The target was large ribosomal subunit protein eL31 from Adineta steineri.

Target sequence: MVNTKTKKGESGSSKKQITNEVVTREYSVNLHKRLHGVAFKKRAPRAVKELKKFAEKMMKTPDVRIDSKLNKEIWSQGINHVPYRVRVRLARQRNEDEDSPHKLYTLVTFVRVPSFKGLLTANVDNE

Starting nanobody, numbered sequentially along the chain: QVQLAESGGGLVQAGGSLRLSCAASGRTDNIYSEGWFRQAPGKERDFVAGIYVFTGRTYYADSVKGRFTITRDNYKNTLYLQMDSLKPEDTAVYYCKGRPLGPDPYRTAAVWGQGTLVTVSS

Predicted starting complex, target first:
Amino acid sequence: MVNTKTKKGESGSSKKQITNEVVTREYSVNLHKRLHGVAFKKRAPRAVKELKKFAEKMMKTPDVRIDSKLNKEIWSQGINHVPYRVRVRLARQRNEDEDSPHKLYTLVTFVRVPSFKGLLTANVDNE
Amino acid sequence: QVQLAESGGGLVQAGGSLRLSCAASGRTDNIYSEGWFRQAPGKERDFVAGIYVFTGRTYYADSVKGRFTITRDNYKNTLYLQMDSLKPEDTAVYYCKGRPLGPDPYRTAAVWGQGTLVTVSS
Repeated sequence: MVNTKTKKGESGSSKKQITNEVVTREYSVNLHKRLHGVAFKKRAPRAVKELKKFAEKMMKTPDVRIDSKLNKEIWSQGINHVPYRVRVRLARQRNEDEDSPHKLYTLVTFVRVPSFKGLLTANVDNE
Repeated sequence: QVQLAESGGGLVQAGGSLRLSCAASGRTDNIYSEGWFRQAPGKERDFVAGIYVFTGRTYYADSVKGRFTITRDNYKNTLYLQMDSLKPEDTAVYYCKGRPLGPDPYRTAAVWGQGTLVTVSS
């Protein structure tokens, strides 16, 4: 069942709570602010790095994976023209790599939206 | 389509140091994590150290913390393991592991090297 409910001004109930649950959240990320002071030629690769850092912080998982569609979207306008904002879906899931000490990972995917107005944080029911 | 090759193993006395290298070739642009594992004779393969490639975050098995340092040269696509204060218990075949992120990020497969032998004599 769908899904997103946009909420202003506050993170969802799972902010800063460490859970073992599979959880999915959507965020709008201001890339322009996070890339302040970054040379134009380095903005696209830095944007991907900043999204990984953002996901690690929000979902508390060091294992972060960027979906290829999101990567393509960031690079789609050339190295110098990174989108000002991007809507992303952070899906935390159990890690099937038994050799890793990290039980969970987070997949970051692109969400195409017509407008960012009013979109801050949403939990997405995805089971 | 990623191949890993370890080098730098050998015989060293206890207390000594050794640096292992793991060169990656092929489609290396999607490797998101790499690590070192070791297998002593008659034992299972054990985790030693790992790194998340783009953030540089490192993590270690408790048995090697403070003695081993994992680093990566992203320009050379080469993973290193600096091993200091070696003990006879560190004797093992050391394996490099990489996890490339394929088109389906839910289904990643590990790639392993062939191993390099480290022997620490007392």

All structures and changes in binding were predicted rather than measured.

## Trial 1

The Y32H/Y52H/F54Y/Y106Q variant, set against the starting design as template, was a weaker predicted binder. It replaced two tyrosines in CDR1 and CDR2 with histidines, added a hydroxyl in CDR2 and removed a ring from CDR3. Neither design had a reliable placement on the target, so contacts could not explain the loss.

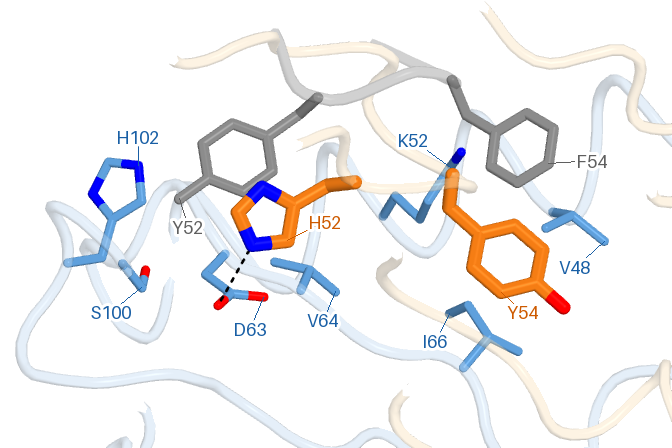
Y52H and F54Y near target K52, D63 and H102, with old side chains gray, new ones orange and target residues blue. Dashes in these pictures mark polar contacts in a single prediction; the text counts only contacts that most of the models share.

## Trial 2

Y52R was expected to weaken the complex. A flexible, positively charged side chain replaced an aromatic ring in CDR2, and the binding mode remained uncertain.

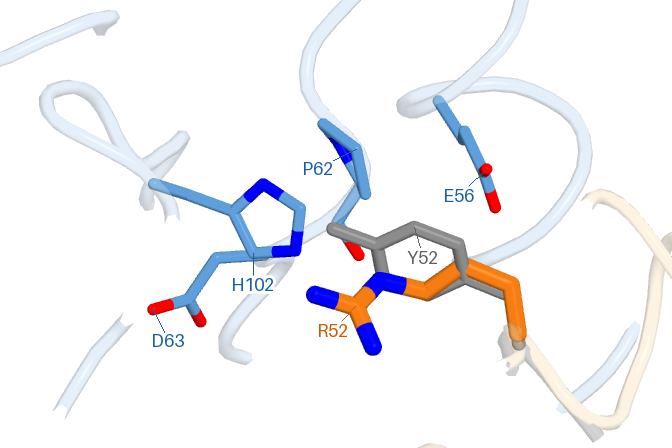
Y52R near target E56, P62, D63 and H102, with the old binder laid onto the new pose.

## Trial 3

Y32W, compared with the template, was predicted to reduce affinity. The larger CDR1 ring offered more surface for packing, but no trustworthy interface emerged.

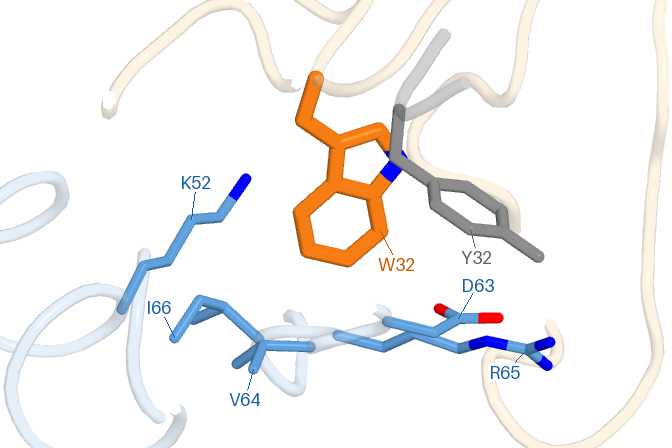
Y32W near target K52, D63, V64, R65 and I66.

## Trial 4

With Y32W/Y52R/Y106K, predicted binding went down. Combining the previous two changes with a lysine in CDR3 rescued neither, and the placement stayed unresolved.

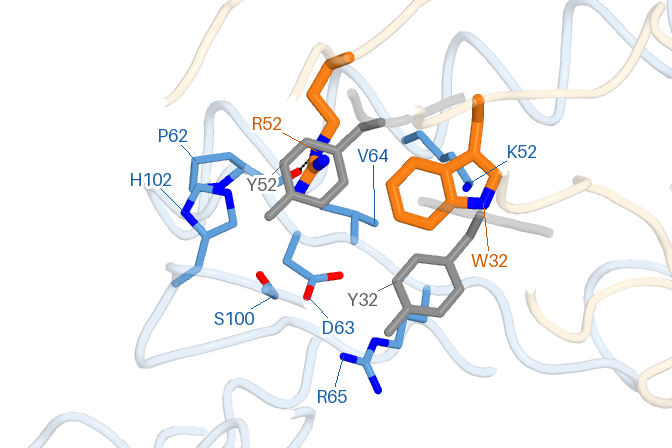
Y52R and Y32W near target P62, D63, R65 and H102.

## Trial 5

When the binder underwent Y52I/T55V/R57T/Y59K, its complex was expected to form less readily. CDR2 lost two aromatic rings and had its positive charge moved along the chain. Without a dependable structure, no single change could be blamed.

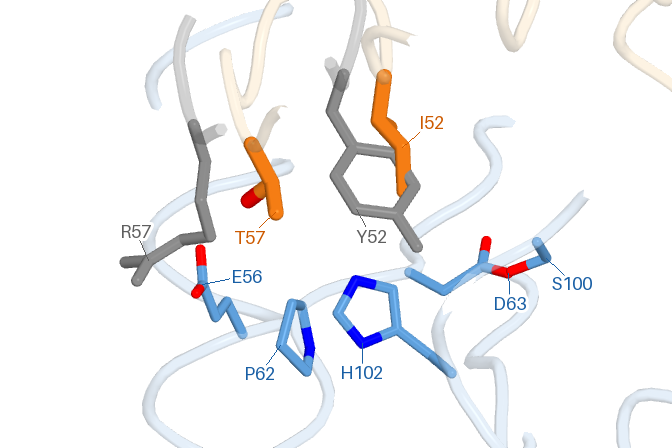
Y52I and R57T near target E56, P62, D63 and H102.

## Trial 6

With the binder carrying V53I/F54Y/R107G, its computed affinity fell. Slightly larger CDR2 side chains and the removal of a CDR3 arginine still gave no clear binding mode. The starting design remained the template.

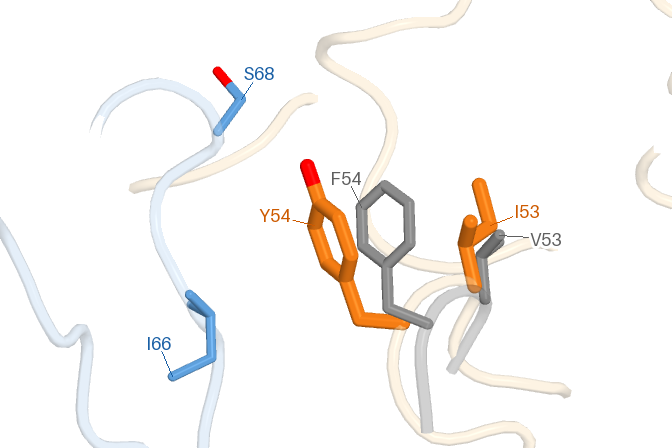
F54Y and V53I near target I66 and S68, with the old binder laid onto the new pose.

## Trial 7

The R57T/L101V/Y106F/R107G variant, set against the template, was a far stronger predicted binder, and it became the new template. The binder now had a credible placement. In CDR2, T57 rested against target loop residue P62. In CDR3, V101 lay against R65 on a target strand, F106 grazed target Q93 and Y105, and G107 made no lasting contact.

Small aliphatic groups plausibly suited the proline ring and the hydrocarbon stem of the arginine. Removing two binder arginines may also have eased repulsion from this basic target. No change could be credited alone, and R57T and R107G had each already appeared in an unfavorable combination.

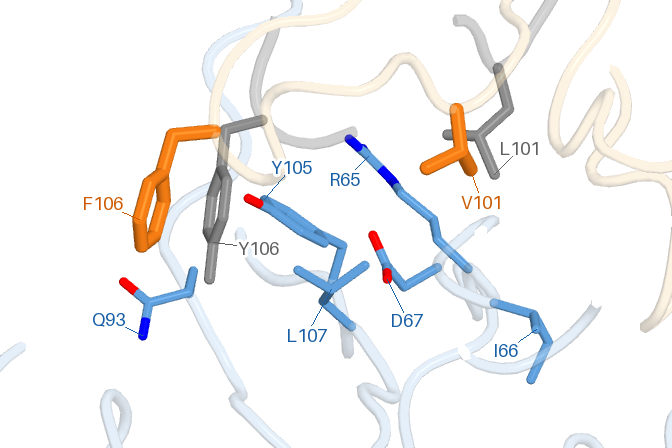
Y106F and L101V near target R65, D67, Q93, Y105 and L107.

## Trial 8

T55W/Y59T/P105Y was expected to weaken the complex greatly, and it was discarded. In the template, binder T55 sat against target P62 and hydrogen-bonded to its backbone, binder Y59 covered target S100 and P101, and binder P105 met target L107. The variant no longer had a reliable placement. Tryptophan may have been too bulky, threonine too short to replace the ring, or the lost proline important for CDR3's shape; the trial could not separate these possibilities.

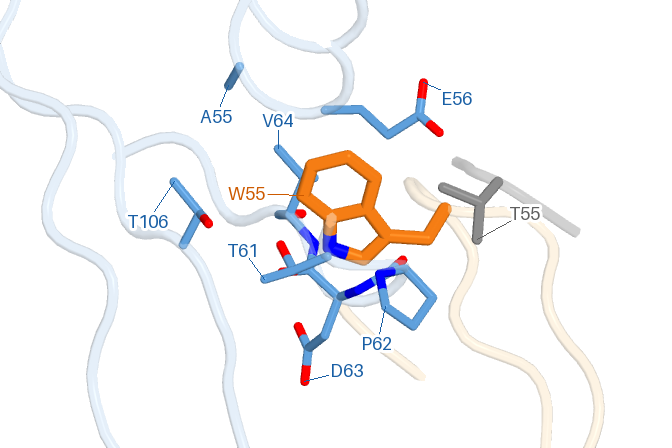
T55W near target E56, T61, P62 and D63, with the variant laid onto the earlier design's pose.

## Trial 9

P100E, compared with the template, was predicted to enhance affinity greatly, and it was carried forward. Neither proline nor glutamate at this CDR3 position touched the target consistently. Elsewhere, binder P105 gained contact with target D67 and binder F106 settled against target L107, while binder D29 lost its hydrogen bond to target N71.

The benefit therefore seemed indirect. Releasing proline's backbone constraint may have let CDR3 seat better, and the added negative charge may have complemented the target's overall positive charge.

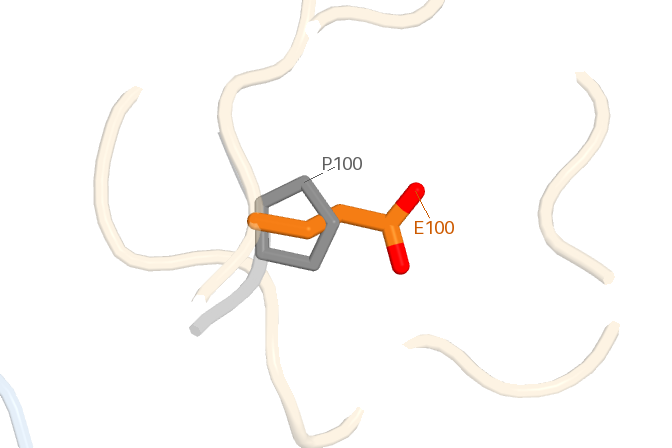
P100E, with no target residue close enough to be drawn.

## Trial 10

With R99K, predicted binding stayed about the same, and the template was retained. Binder R99 in CDR3 had formed salt bridges with target loop residues D97 and D99. Lysine kept the packing and salt bridge with D97 but not the bridge to D99, and binder Y32 lost a hydrogen bond to target R65. A positive charge reaching D97 appeared sufficient here, although no neutral residue was tested.

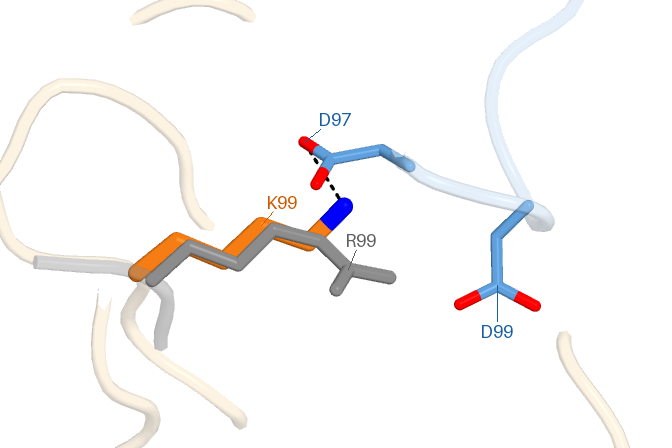
R99K near target D97 and D99.

## Trial 11

When the binder underwent T57R/V101L/G102L/G107L, its complex was expected to form less readily, so the template stood. Binder R57 kept contact with target P62 and added a salt bridge to E56 in a target helix. Binder L101 met target R65 as valine had, and the leucines at 102 and 107, like the glycines before them, made no stable contact.

However, binder Y32, F54 and T55 lost their packing against target D63, K53 and P62, respectively. The extra bulk, or the loss of flexible glycines, may have shifted the loops enough to outweigh the new salt bridge.

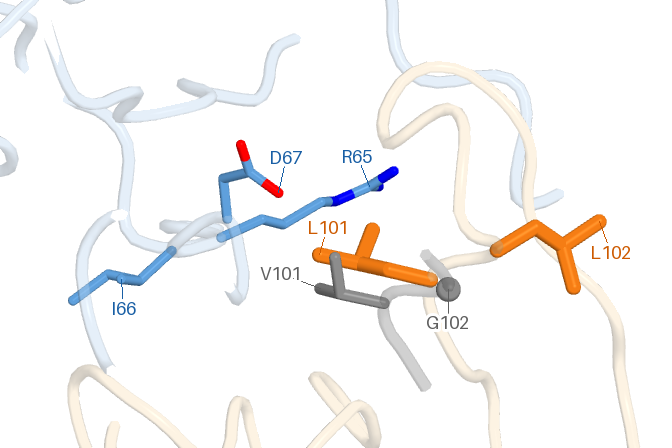
V101L and G102L near target R65, I66 and D67.

## Trial 12

With the binder carrying T58A, its computed affinity held roughly steady, and the template was unchanged. This CDR2 position did not engage the target as either threonine or alanine. The hydrogen bond from binder Y32 to target R65 again disappeared without evident cost, suggesting it contributed little.

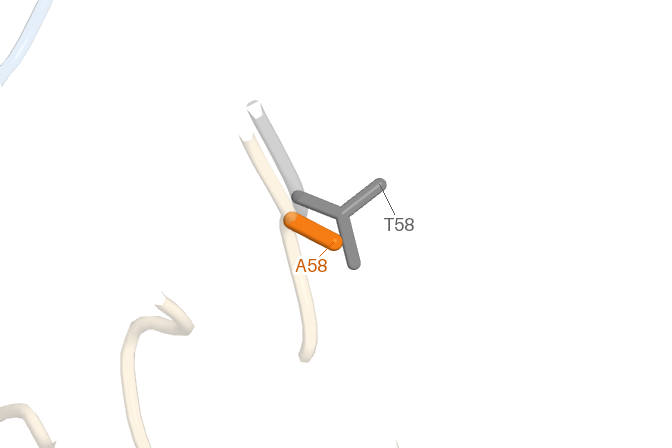
T58A, with no target residue close enough to be drawn.

## Trial 13

The I31T/T58A/A109E variant, set against the template, was a stronger predicted binder, and it became the template. None of these positions, one in each CDR, had persistent target contact before or after, and the hydrogen bond from binder Y32 to target R65 was lost. The contacts thus did not explain the gain.

Since T58A alone had been neutral, I31T in CDR1, A109E in CDR3 or the combination was probably responsible. A further negative charge was consistent with long-range attraction to the target, but its effect was not isolated.

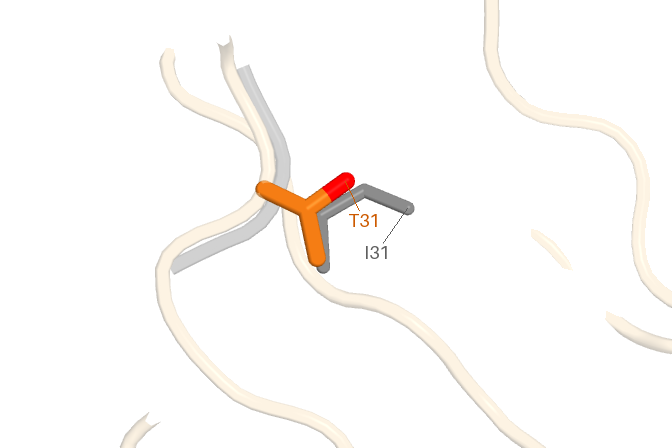
I31T, with no target residue close enough to be drawn.

## Trial 14

Y52F was expected to leave the complex essentially unchanged, and it was not adopted. Binder Y52 had nestled against target P62, D63 and H102 and hydrogen-bonded to target S100 and H102. Phenylalanine kept that packing without the hydrogen bonds, while binder Y59 lost contact with target H102. The six-membered ring apparently mattered more than its hydroxyl. This fitted the poorer predictions for variants with arginine, histidine or isoleucine here, though those lacked reliable structures and only arginine was tested alone.

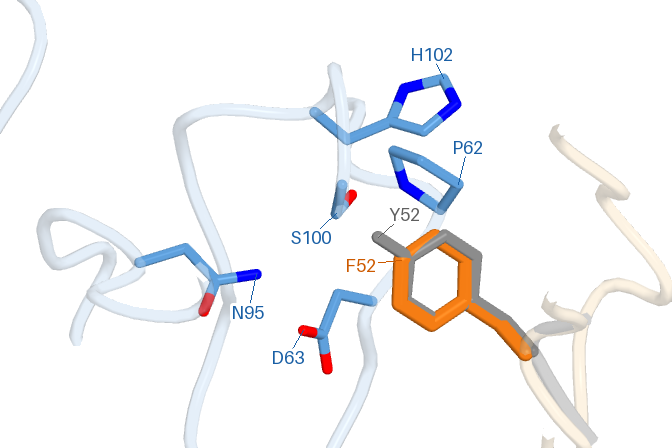
Y52F near target P62, D63, S100 and H102.

## Trial 15

D29K, compared with the template, was predicted to reduce affinity, and it was dropped. In this template, binder D29 in CDR1 again hydrogen-bonded to N71 in a target helix, whereas lysine only brushed target N71 and W75. Because trial 9 had improved despite losing that bond, reversing the charge near a basic target may have mattered as much as the bond itself.

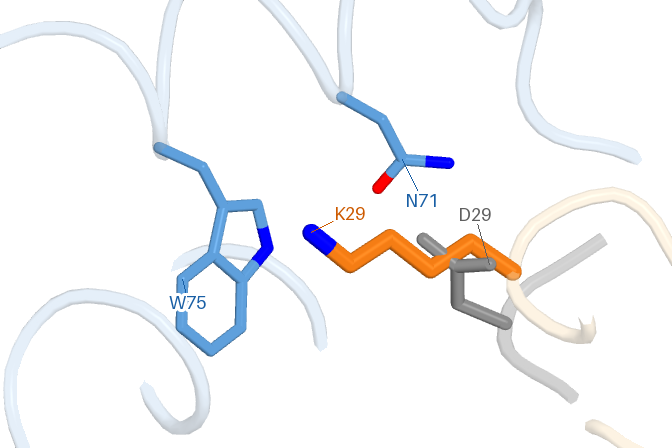
D29K near target N71 and W75.

## Best design and what the target favored

The best design came from trial 13 and was predicted to bind far better than the start, with a confidently modelled interface. It carried I31T/R57T/T58A/P100E/L101V/Y106F/R107G/A109E.

Final sequence: QVQLAESGGGLVQAGGSLRLSCAASGRTDNTYSEGWFRQAPGKERDFVAGIYVFTGTAYYADSVKGRFTITRDNYKNTLYLQMDSLKPEDTAVYYCKGREVGPDPFGTEAVWGQGTLVTVSS

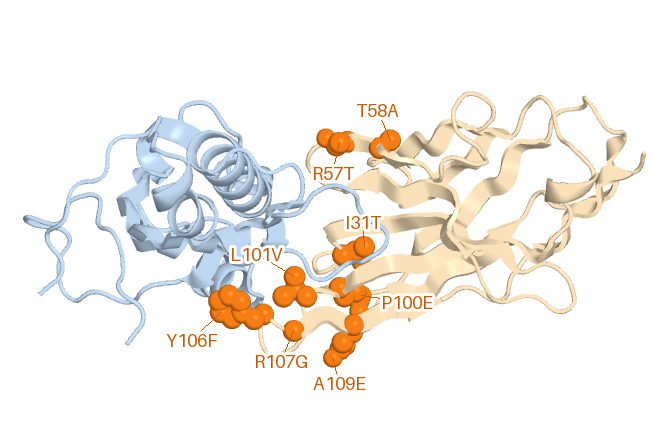
The final complex, with the target pale blue, the binder pale orange and side chains that differ from the start as orange spheres.

The predictions favored a CDR2 built around target P62, with tyrosine or phenylalanine at binder position 52, compact threonines at 55 and 57, and Y59 over the target's S100–H102 loop. Binder F54 lay along target helix residues K52 and K53. In CDR1, they favored aspartate at 29 facing target N71, and Y32 against target D63 and R65.

In CDR3, arginine or lysine at 99 suited target D97, while binder framework residues F37 and F47 flanked target D99. The favored nonpolar surface comprised binder V101 against target R65, binder P105 against target D67 and L107, and binder F106 against target A91, Q93 and L107. Away from direct contact, the models preferred glutamate to proline at binder position 100, and the best design also held glycines at 102 and 107 and glutamate at 109.

The predictions argued against adding positive charge at binder positions 29 or 52 and against tryptophan at 32. Less certainly, because these changes came in groups, they disfavored bulk at 55, 57, 102 and 107 and the removal of Y59 or P105. Overall, they rewarded close packing and a less positively charged binder more than additional individual hydrogen bonds or salt bridges.